The surface that the binder covers is a largely helical face of a hemerythrin family protein from a Methylocystaceae bacterium. It has a hydrophobic centre, rich in phenylalanine, with charged and polar side chains around the rim.

The target sequence is MNLPKPSAQYPELAIWTMDATHAKAFQLIDNINQSNNKDLLLMVEVFVDHTKEHFEQERLVMLETDFPAYREHETEHARLLGDIIQFQSALKRGRVNFARQFFKNALPEILENHIRQVDSALAAHIKKVNGSKPIAL

The starting design, a 69-residue minibinder, is DEEEEDRELFERLIEEAREFYERLKARGGSDDDLDDVREMMSFFRNHADSPDNFRPFRRFFPRFMDPLR

Predicted structure:
């Protein structure tokens, strides 16, 4: 389910960008899980590209705001992306059921935990820094 | 202790995967199904050094196995 876009222009825009990007990630997972096998590889590729872009945008924000847990956050990004790419590779080798079970029964919880545990700390830090001025993303 | 619980879950899943593979093979499971289980076993081995990363996968193995039963 997509979150509505914010209607105001102030420091919360960086946080709304994160919320919108997260909502798109879950929509793309739903698209994967409802796709036929002909479209599966393309849908997974779209999700991988979105995830790479999303993590890069968060990396830039962490650098712009001097986020104290930068290394830990990037380590979690690398681990998660590595898992996703491993299942993409298995799909390319013909392991359709193996890949589908990951996107259906593991990845939603993995993303939810990442947002709750890791991105929440970044969002709190952005709000702290933005208390004095807005941050462009 | 969540880390100890995650390690115990991981070890149970590895053991269940090995047992399931052998039962599937013994009853004449297809090469595609055996390859699917082998991919799962390889995935678990790749995470052997990071047991705290397995909690999100606790539902993965039973759900993956149901269609193969």
């Amino acid at each position: 389910m997509n979150l509505p876009k914010p209607s105001a222009q102030y420091p919360e825009l960086a946080i709304w960008t994160m919320d919108a990007t997260h909502a798109k990630a879950f929509q793309l997972i739903d698209n994967i899980n409802q796709s036929n096998n002909k479209d599966l590889l393309l849908m997974v590729e779209v999700f991988v590209d979105h995830t790479k872009e999303h993590f890069e945008q968060e990396r830039l924000v962490m650098l712009e705001t001097d986020f104290p847990a930068y290394r830990e956050h990037e380590t979690e990004h690398a681990r998660l992306l590595g898992d996703i790419i491993q299942f993409q590779s298995a799909l390319k080798r013909g392991r359709v059921n193996f890949a589908r079970q990951f996107f259906k029964n593991a990845l939603p919880e993995i993303l939810e935990n990442h947002i709750r545990q890791v991105d929440s700390a970044l969002a709190a830090h952005i709000k702290k820094v933005n208390g004095s001025k807005p941050i462009a993303l | 202790d969540e880390e100890e619980e995650d390690r115990e879950l991981f070890e149970r899943l590895i053991e269940e995967a090995r047992e399931f593979y052998e039962r599937l093979k013994a009853r004449g499971g297809s090469d595609d199904d055996l390859d699917d289980v082998r991919e799962m076993m390889s995935f678990f081995r790749n995470h052997a050094d990071s047991p705290d990363n397995f909690r999100p996968f606790r539902r993965f193995f039973p759900r993956f196995m149901d269609p193969l039963r």

Chain length makes the partners easy to tell apart, since every residue numbered above 69 belongs to the target. At the outset, the binder's second helix presents acidic side chains to target Arg93 and Arg95, and sets Phe43 against target Asp83, Gln86 and Phe87. Its third helix rests on the target's Phe98, Phe102, Ala106 and Ile110. Each variant is compared with the parent sequence, meaning the best design up to that point. All structures and changes in binding are computed from models of the complex, and none is measured.

With phenylalanine 64 changed to leucine, binding to the target is presumably maintained. In the binder's third helix, Phe64 lies against target Asn97, Phe98 and Gln101, whereas the smaller leucine reaches only Phe98. Binder Pro56 gains contact with Ala106, and Arg63 leaves Asn105. The ring seems to contribute little in this pose, and the parent sequence is kept.

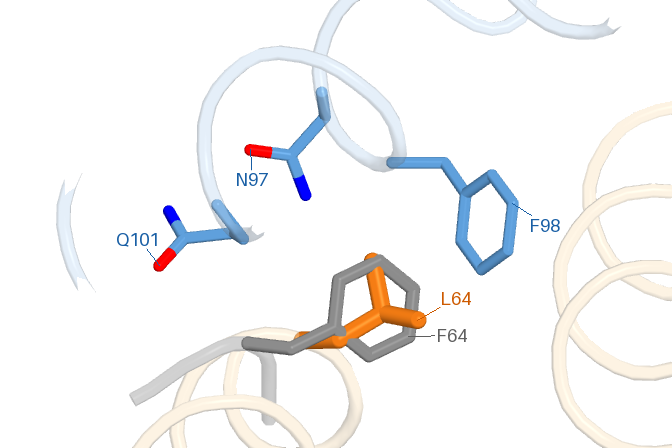
Phenylalanine 64 to leucine near Asn97, Phe98 and Gln101, with the old side chain in gray, the new one in orange and target residues in blue. In every panel, a dashed line is a polar contact in that particular model; the text goes by what most predictions agree on, which may be fewer bonds.

The complex between the target and the asparagine 46 to arginine variant is predicted to be much tighter than that of the parent sequence. Asn46, in the second helix, only grazes target Gln86. Arginine forms a salt bridge with Asp83, a hydrogen bond with Gln86 and a backbone hydrogen bond with Arg79, and it packs against Arg79 and Asp83. Its length and positive charge probably let it engage a polar patch that asparagine leaves largely unused. The binder also shifts on the target: Asp33 gains a salt bridge with Arg95, while Phe57 leaves Phe102 and Ala106. This variant becomes the parent sequence.

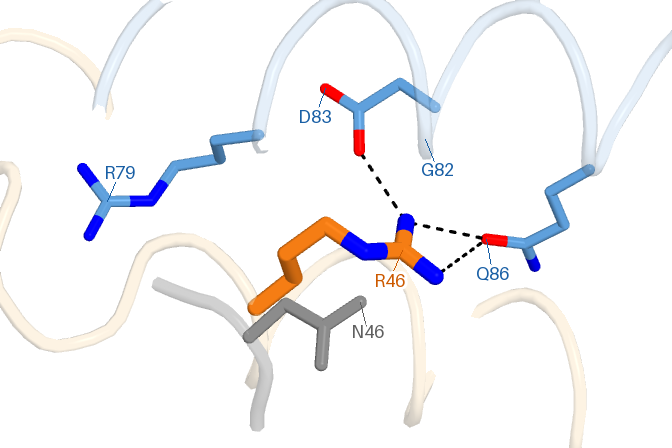
Asparagine 46 to arginine with target Arg79, Gly82, Asp83 and Gln86, the old binder superposed on the new pose.

Introduced into this parent, the aspartate 49 to glutamate substitution sharply impairs predicted binding. Asp49 sits in the loop between the second and third helices and makes only marginal contact with target Arg79. The variant has no reliable pose, and so faint a contact does not explain the loss. Since the charge is unchanged, the loop may depend on the shorter side chain for its shape.

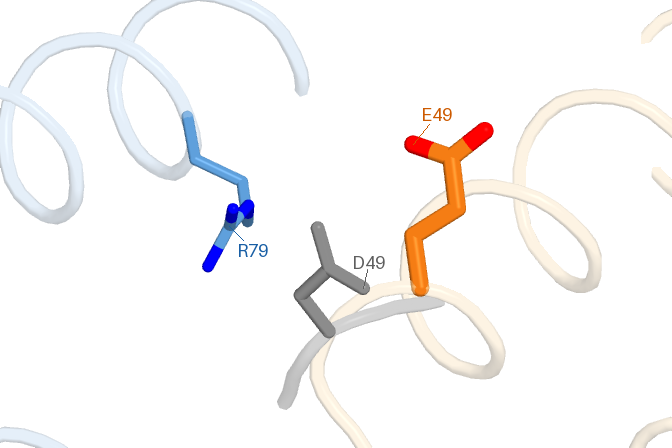
Aspartate 49 to glutamate beside target Arg79, the variant superposed on the earlier pose.

In models of the complex, the aspartate 36 to glutamine variant binds far less favorably than the parent sequence. From the second helix, Asp36 forms a salt bridge with target Arg95 and rests on Phe98. Glutamine touches both but has no charge to offer, and binder Asp33 loses its own bridge to Arg95. A new bridge from Glu39 apparently fails to compensate, suggesting that the position of the negative charge matters.

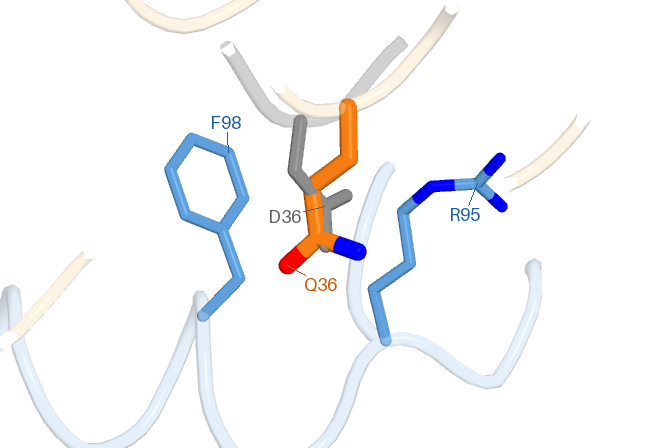
Aspartate 36 to glutamine with target Arg95 and Phe98.

With aspartate 52 replaced by proline, binding is expected to be greatly reduced. Asp52, early in the third helix, makes a backbone hydrogen bond with target Asn113 and packs against Gln117, while proline holds no lasting contact. Binder Phe60 gains packing, but Arg46 loses its backbone bond to Arg79 and Phe43 leaves Ala106. A rigid residue with no amide hydrogen, directly after Pro51, plausibly distorts the junction of the two helices.

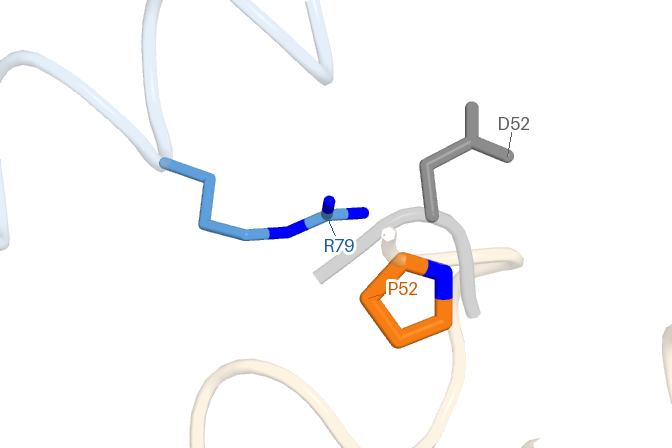
Aspartate 52 to proline with target Arg79, the old binder superposed on the new pose.

The serine 50 to tyrosine variant forms a far weaker predicted complex than the parent sequence. Ser50 hydrogen bonds to target Arg79 from the loop, and with tyrosine the binder cannot be placed with confidence. Both side chains carry a hydroxyl, but tyrosine holds it at the end of a bulky ring, which probably cannot serve the same short-range bond.

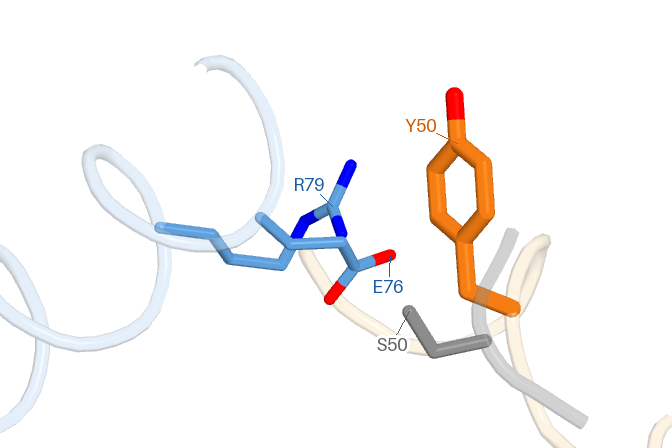
Serine 50 to tyrosine near target Glu76 and Arg79.

Swapped into the parent sequence, the histidine 47 to arginine change severely weakens modelled binding. His47, late in the second helix, packs against target Arg79 and Asp83 and hydrogen bonds to the latter. Arginine gains a salt bridge with Asp83 but brings its positive charge close to Arg79. The pose shifts, and binder Asp33 loses its bridge to Arg95. Repulsion and added length may both contribute, so a residue that suits position 46 need not suit its neighbour.

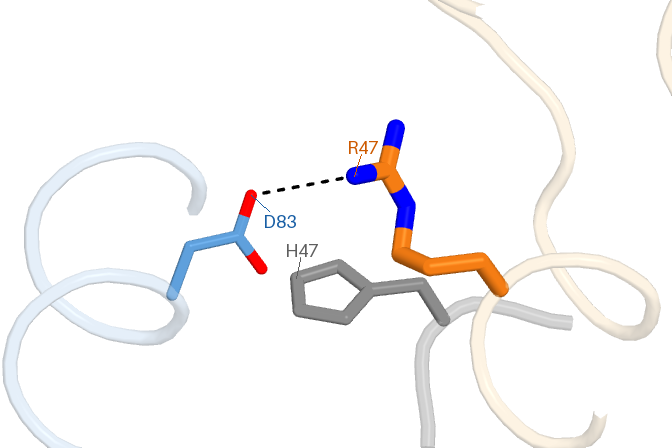
Histidine 47 to arginine with target Asp83, the old binder superposed on the new pose.

When the complex is modelled, the phenylalanine 43 to serine variant binds much less favorably than the parent sequence. Phe43 projects from the second helix into the centre of the site, against target Asp83, Phe87, Phe102, Ala106 and Ile110. Serine yields no dependable pose, most likely because a small polar group leaves this hydrophobic space unfilled.

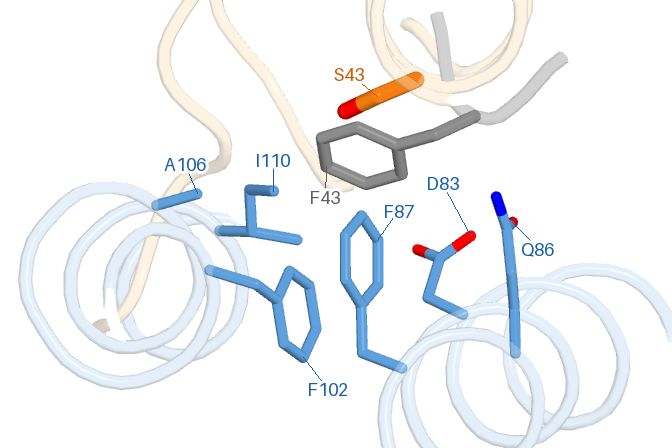
Phenylalanine 43 to serine among target Asp83, Gln86, Phe87, Phe102, Ala106 and Ile110, the variant superposed on the earlier pose.

With arginine 63 changed to tyrosine, binding is presumably enhanced. Both residues pack against target Asn105 from the third helix, so the local contact does not account for the gain. Elsewhere, binder Asp49 forms a salt bridge with Arg79 and Phe60 reaches Glu109, while the Glu39 bridge to Arg93, the Asp52 bond to Asn113 and the Asn53 contact with Ile110 disappear. The flat, less flexible side chain may seat the helix better. Tyr63 joins Arg46 in the parent sequence.

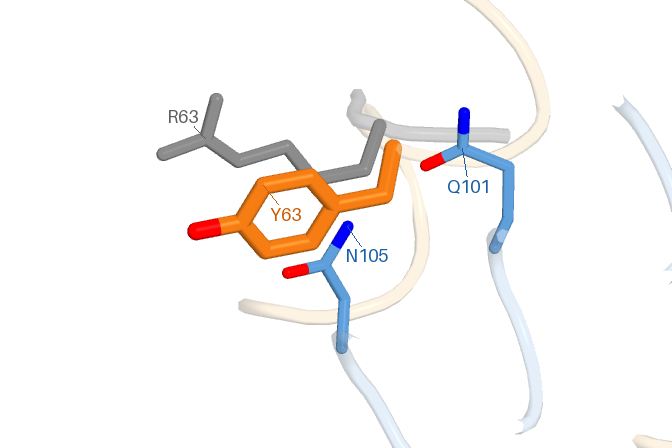
Arginine 63 to tyrosine near target Gln101 and Asn105.

The complex of the histidine 47 to asparagine variant is predicted to be much looser than that of the new parent. Asparagine keeps the hydrogen bond to target Asp83 and the contact with Arg79 but no longer packs against Asp83. Binder Phe43 also leaves Ala106, and Phe60 leaves Glu109 and Ile110. As both arginine and asparagine retain a polar link to Asp83, that link appears insufficient, and the size and shape of the histidine ring probably matter too.

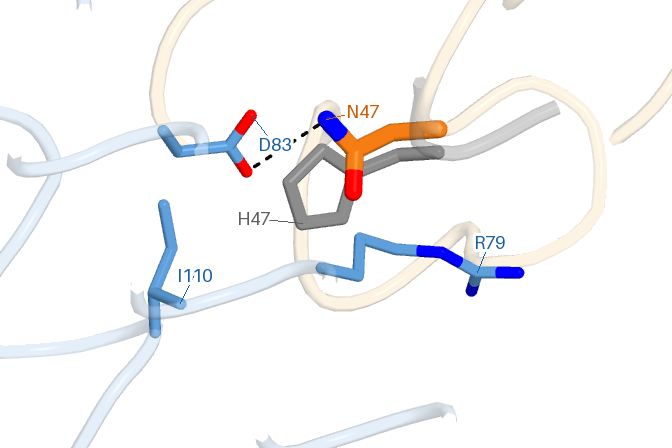
Histidine 47 to asparagine with target Arg79, Asp83 and Ile110.

Placed in the parent sequence, the phenylalanine 60 to serine substitution greatly impairs computed binding. Phe60 spreads from the third helix over target Asn105, Ala106, Glu109 and Ile110, and serine retains only Ala106. The likely cost is the lost burial of nonpolar surface, including the aliphatic portions of the polar side chains.

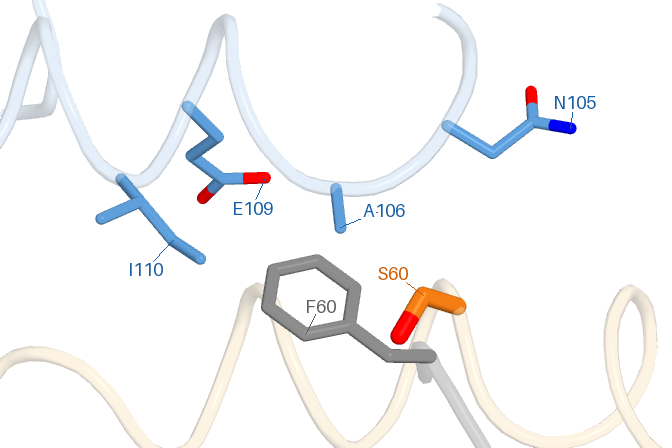
Phenylalanine 60 to serine with target Asn105, Ala106, Glu109 and Ile110.

In the modelled complex, the phenylalanine 43 to lysine variant binds far less favorably than the parent sequence. No credible pose replaces the ring's contacts with target Phe87, Phe102, Ala106 and Ile110, even though Asp83 is nearby as a possible partner for the charge. Lysine is longer than serine, but neither supplies the broad nonpolar face that this pocket seems to need.

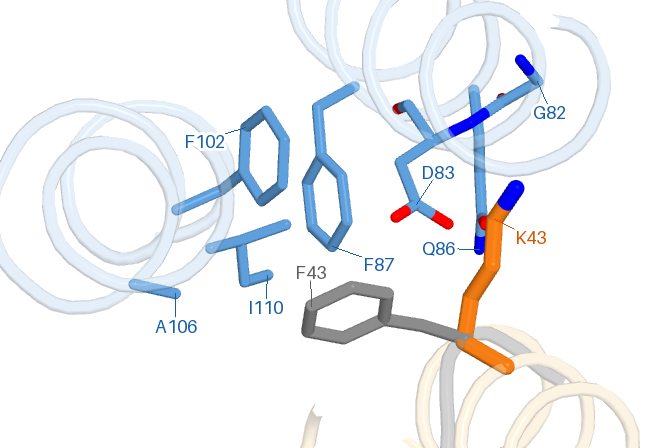
Phenylalanine 43 to lysine among target Gly82, Asp83, Gln86, Phe87, Phe102, Ala106 and Ile110, the variant superposed on the earlier pose.

With glutamate 39 replaced by arginine, predicted binding is markedly reduced. Glu39, in the second helix, hydrogen bonds to target Gln86 and packs against Phe98. Arginine retains both partners and adds Ser89 and Ala90, but it places a positive charge near Arg93. Binder Asp35 gains a bridge to Arg93, while Asp49 loses its bridge to Arg79. Repulsion plausibly outweighs the wider contact on this basic edge of the site.

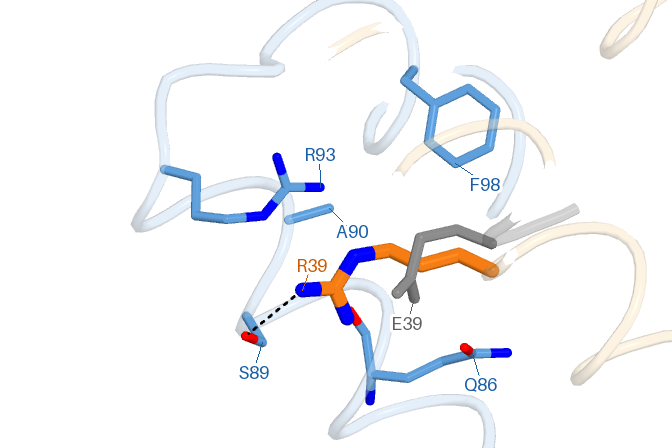
Glutamate 39 to arginine with target Gln86, Ser89, Ala90, Arg93 and Phe98.

The phenylalanine 64 to leucine variant, now made with Arg46 and Tyr63 present, is expected to bind much less tightly than the parent sequence. Here Phe64 packs against target Phe87, Phe98, Gln101 and Phe102, and leucine again reaches only Phe98. Binder Phe57 and Phe60 lose packing as well. The ring has moved into the aromatic cluster since the starting pose, which probably explains why a previously neutral substitution has become costly.

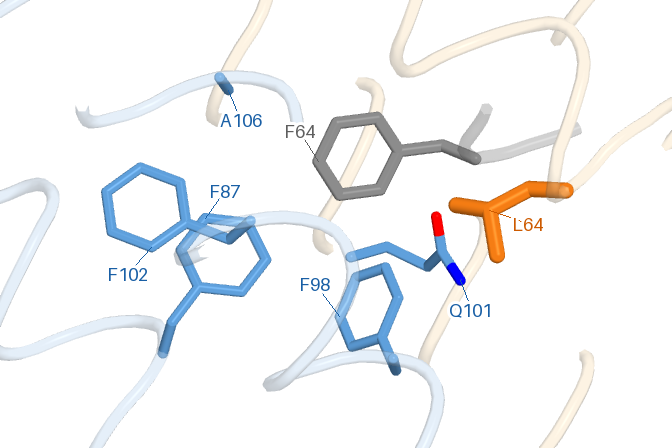
Phenylalanine 64 to leucine with target Phe87, Phe98, Gln101, Phe102 and Ala106.

Swapped into the parent sequence, the aspartate 36 to tyrosine change sharply lowers predicted binding. Aspartate's salt bridge with target Arg95 and its contact with Phe98 give way to an uncertain pose. Tyrosine could in principle stack on either residue, but like glutamine it removes the carboxylate, pointing again to a need for negative charge.

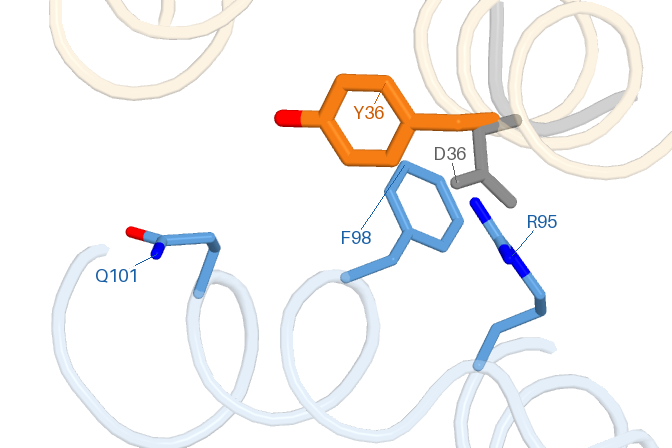
Aspartate 36 to tyrosine near target Arg95, Phe98 and Gln101, the variant superposed on the earlier pose.

In models of the complex, the proline 67 to isoleucine variant binds far less favorably than the parent sequence. Pro67, at the end of the third helix, merely brushes target Gln101, yet the variant has no well-defined pose. The contacts offer no explanation, although proline may help to shape the binder's C terminus.

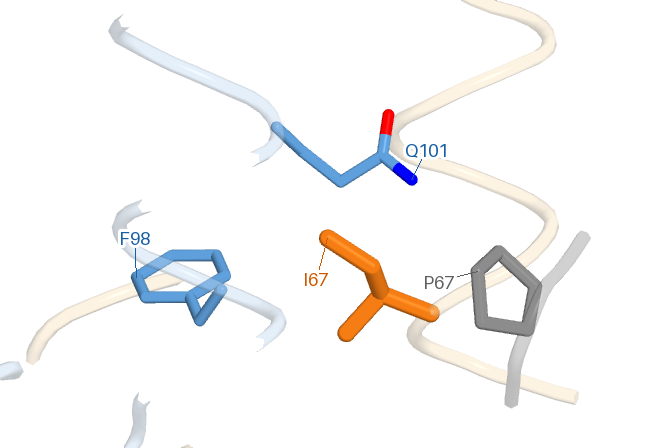
Proline 67 to isoleucine near target Phe98 and Gln101.

The best design overall carries two substitutions, asparagine 46 to arginine and arginine 63 to tyrosine. Its interface is modelled with confidence, and it is predicted to bind far better than the starting design.

Its sequence is DEEEEDRELFERLIEEAREFYERLKARGGSDDDLDDVREMMSFFRRHADSPDNFRPFRRFFPYFMDPLR

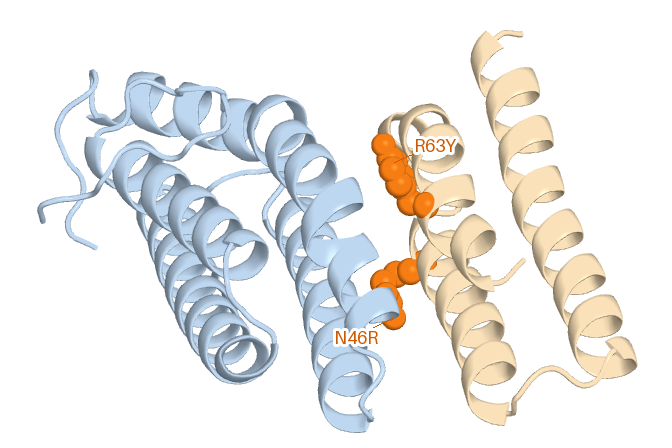
The final complex, with the target in pale blue, the binder in pale orange and the side chains that differ from the start as orange spheres.

The predictions favor a binder that covers the target's hydrophobic centre with aromatic rings: Phe43 against Phe87, Phe102, Ala106 and Ile110, Phe60 across Ala106 and Ile110, and Phe64 among Phe87, Phe98 and Phe102. Beside these, tyrosine is preferred to arginine at binder position 63, against target Asn105. At the basic edge formed by target Arg93 and Arg95, the models favor acidic side chains, notably Asp36 and Glu39. The polar patch of target Arg79, Asp83 and Gln86 is best met by a long, positive arginine at position 46 and a compact histidine ring at 47, with the short Asp49 and Ser50 addressing Arg79 from the loop.

The predictions disfavor smaller or polar replacements for the central rings, loss of the charge at position 36, and positive charge at 39 or 47 beside the target's arginines. They also argue against enlarging the loop residues, introducing proline at 52 or replacing it with isoleucine at 67, even where the direct contact is faint.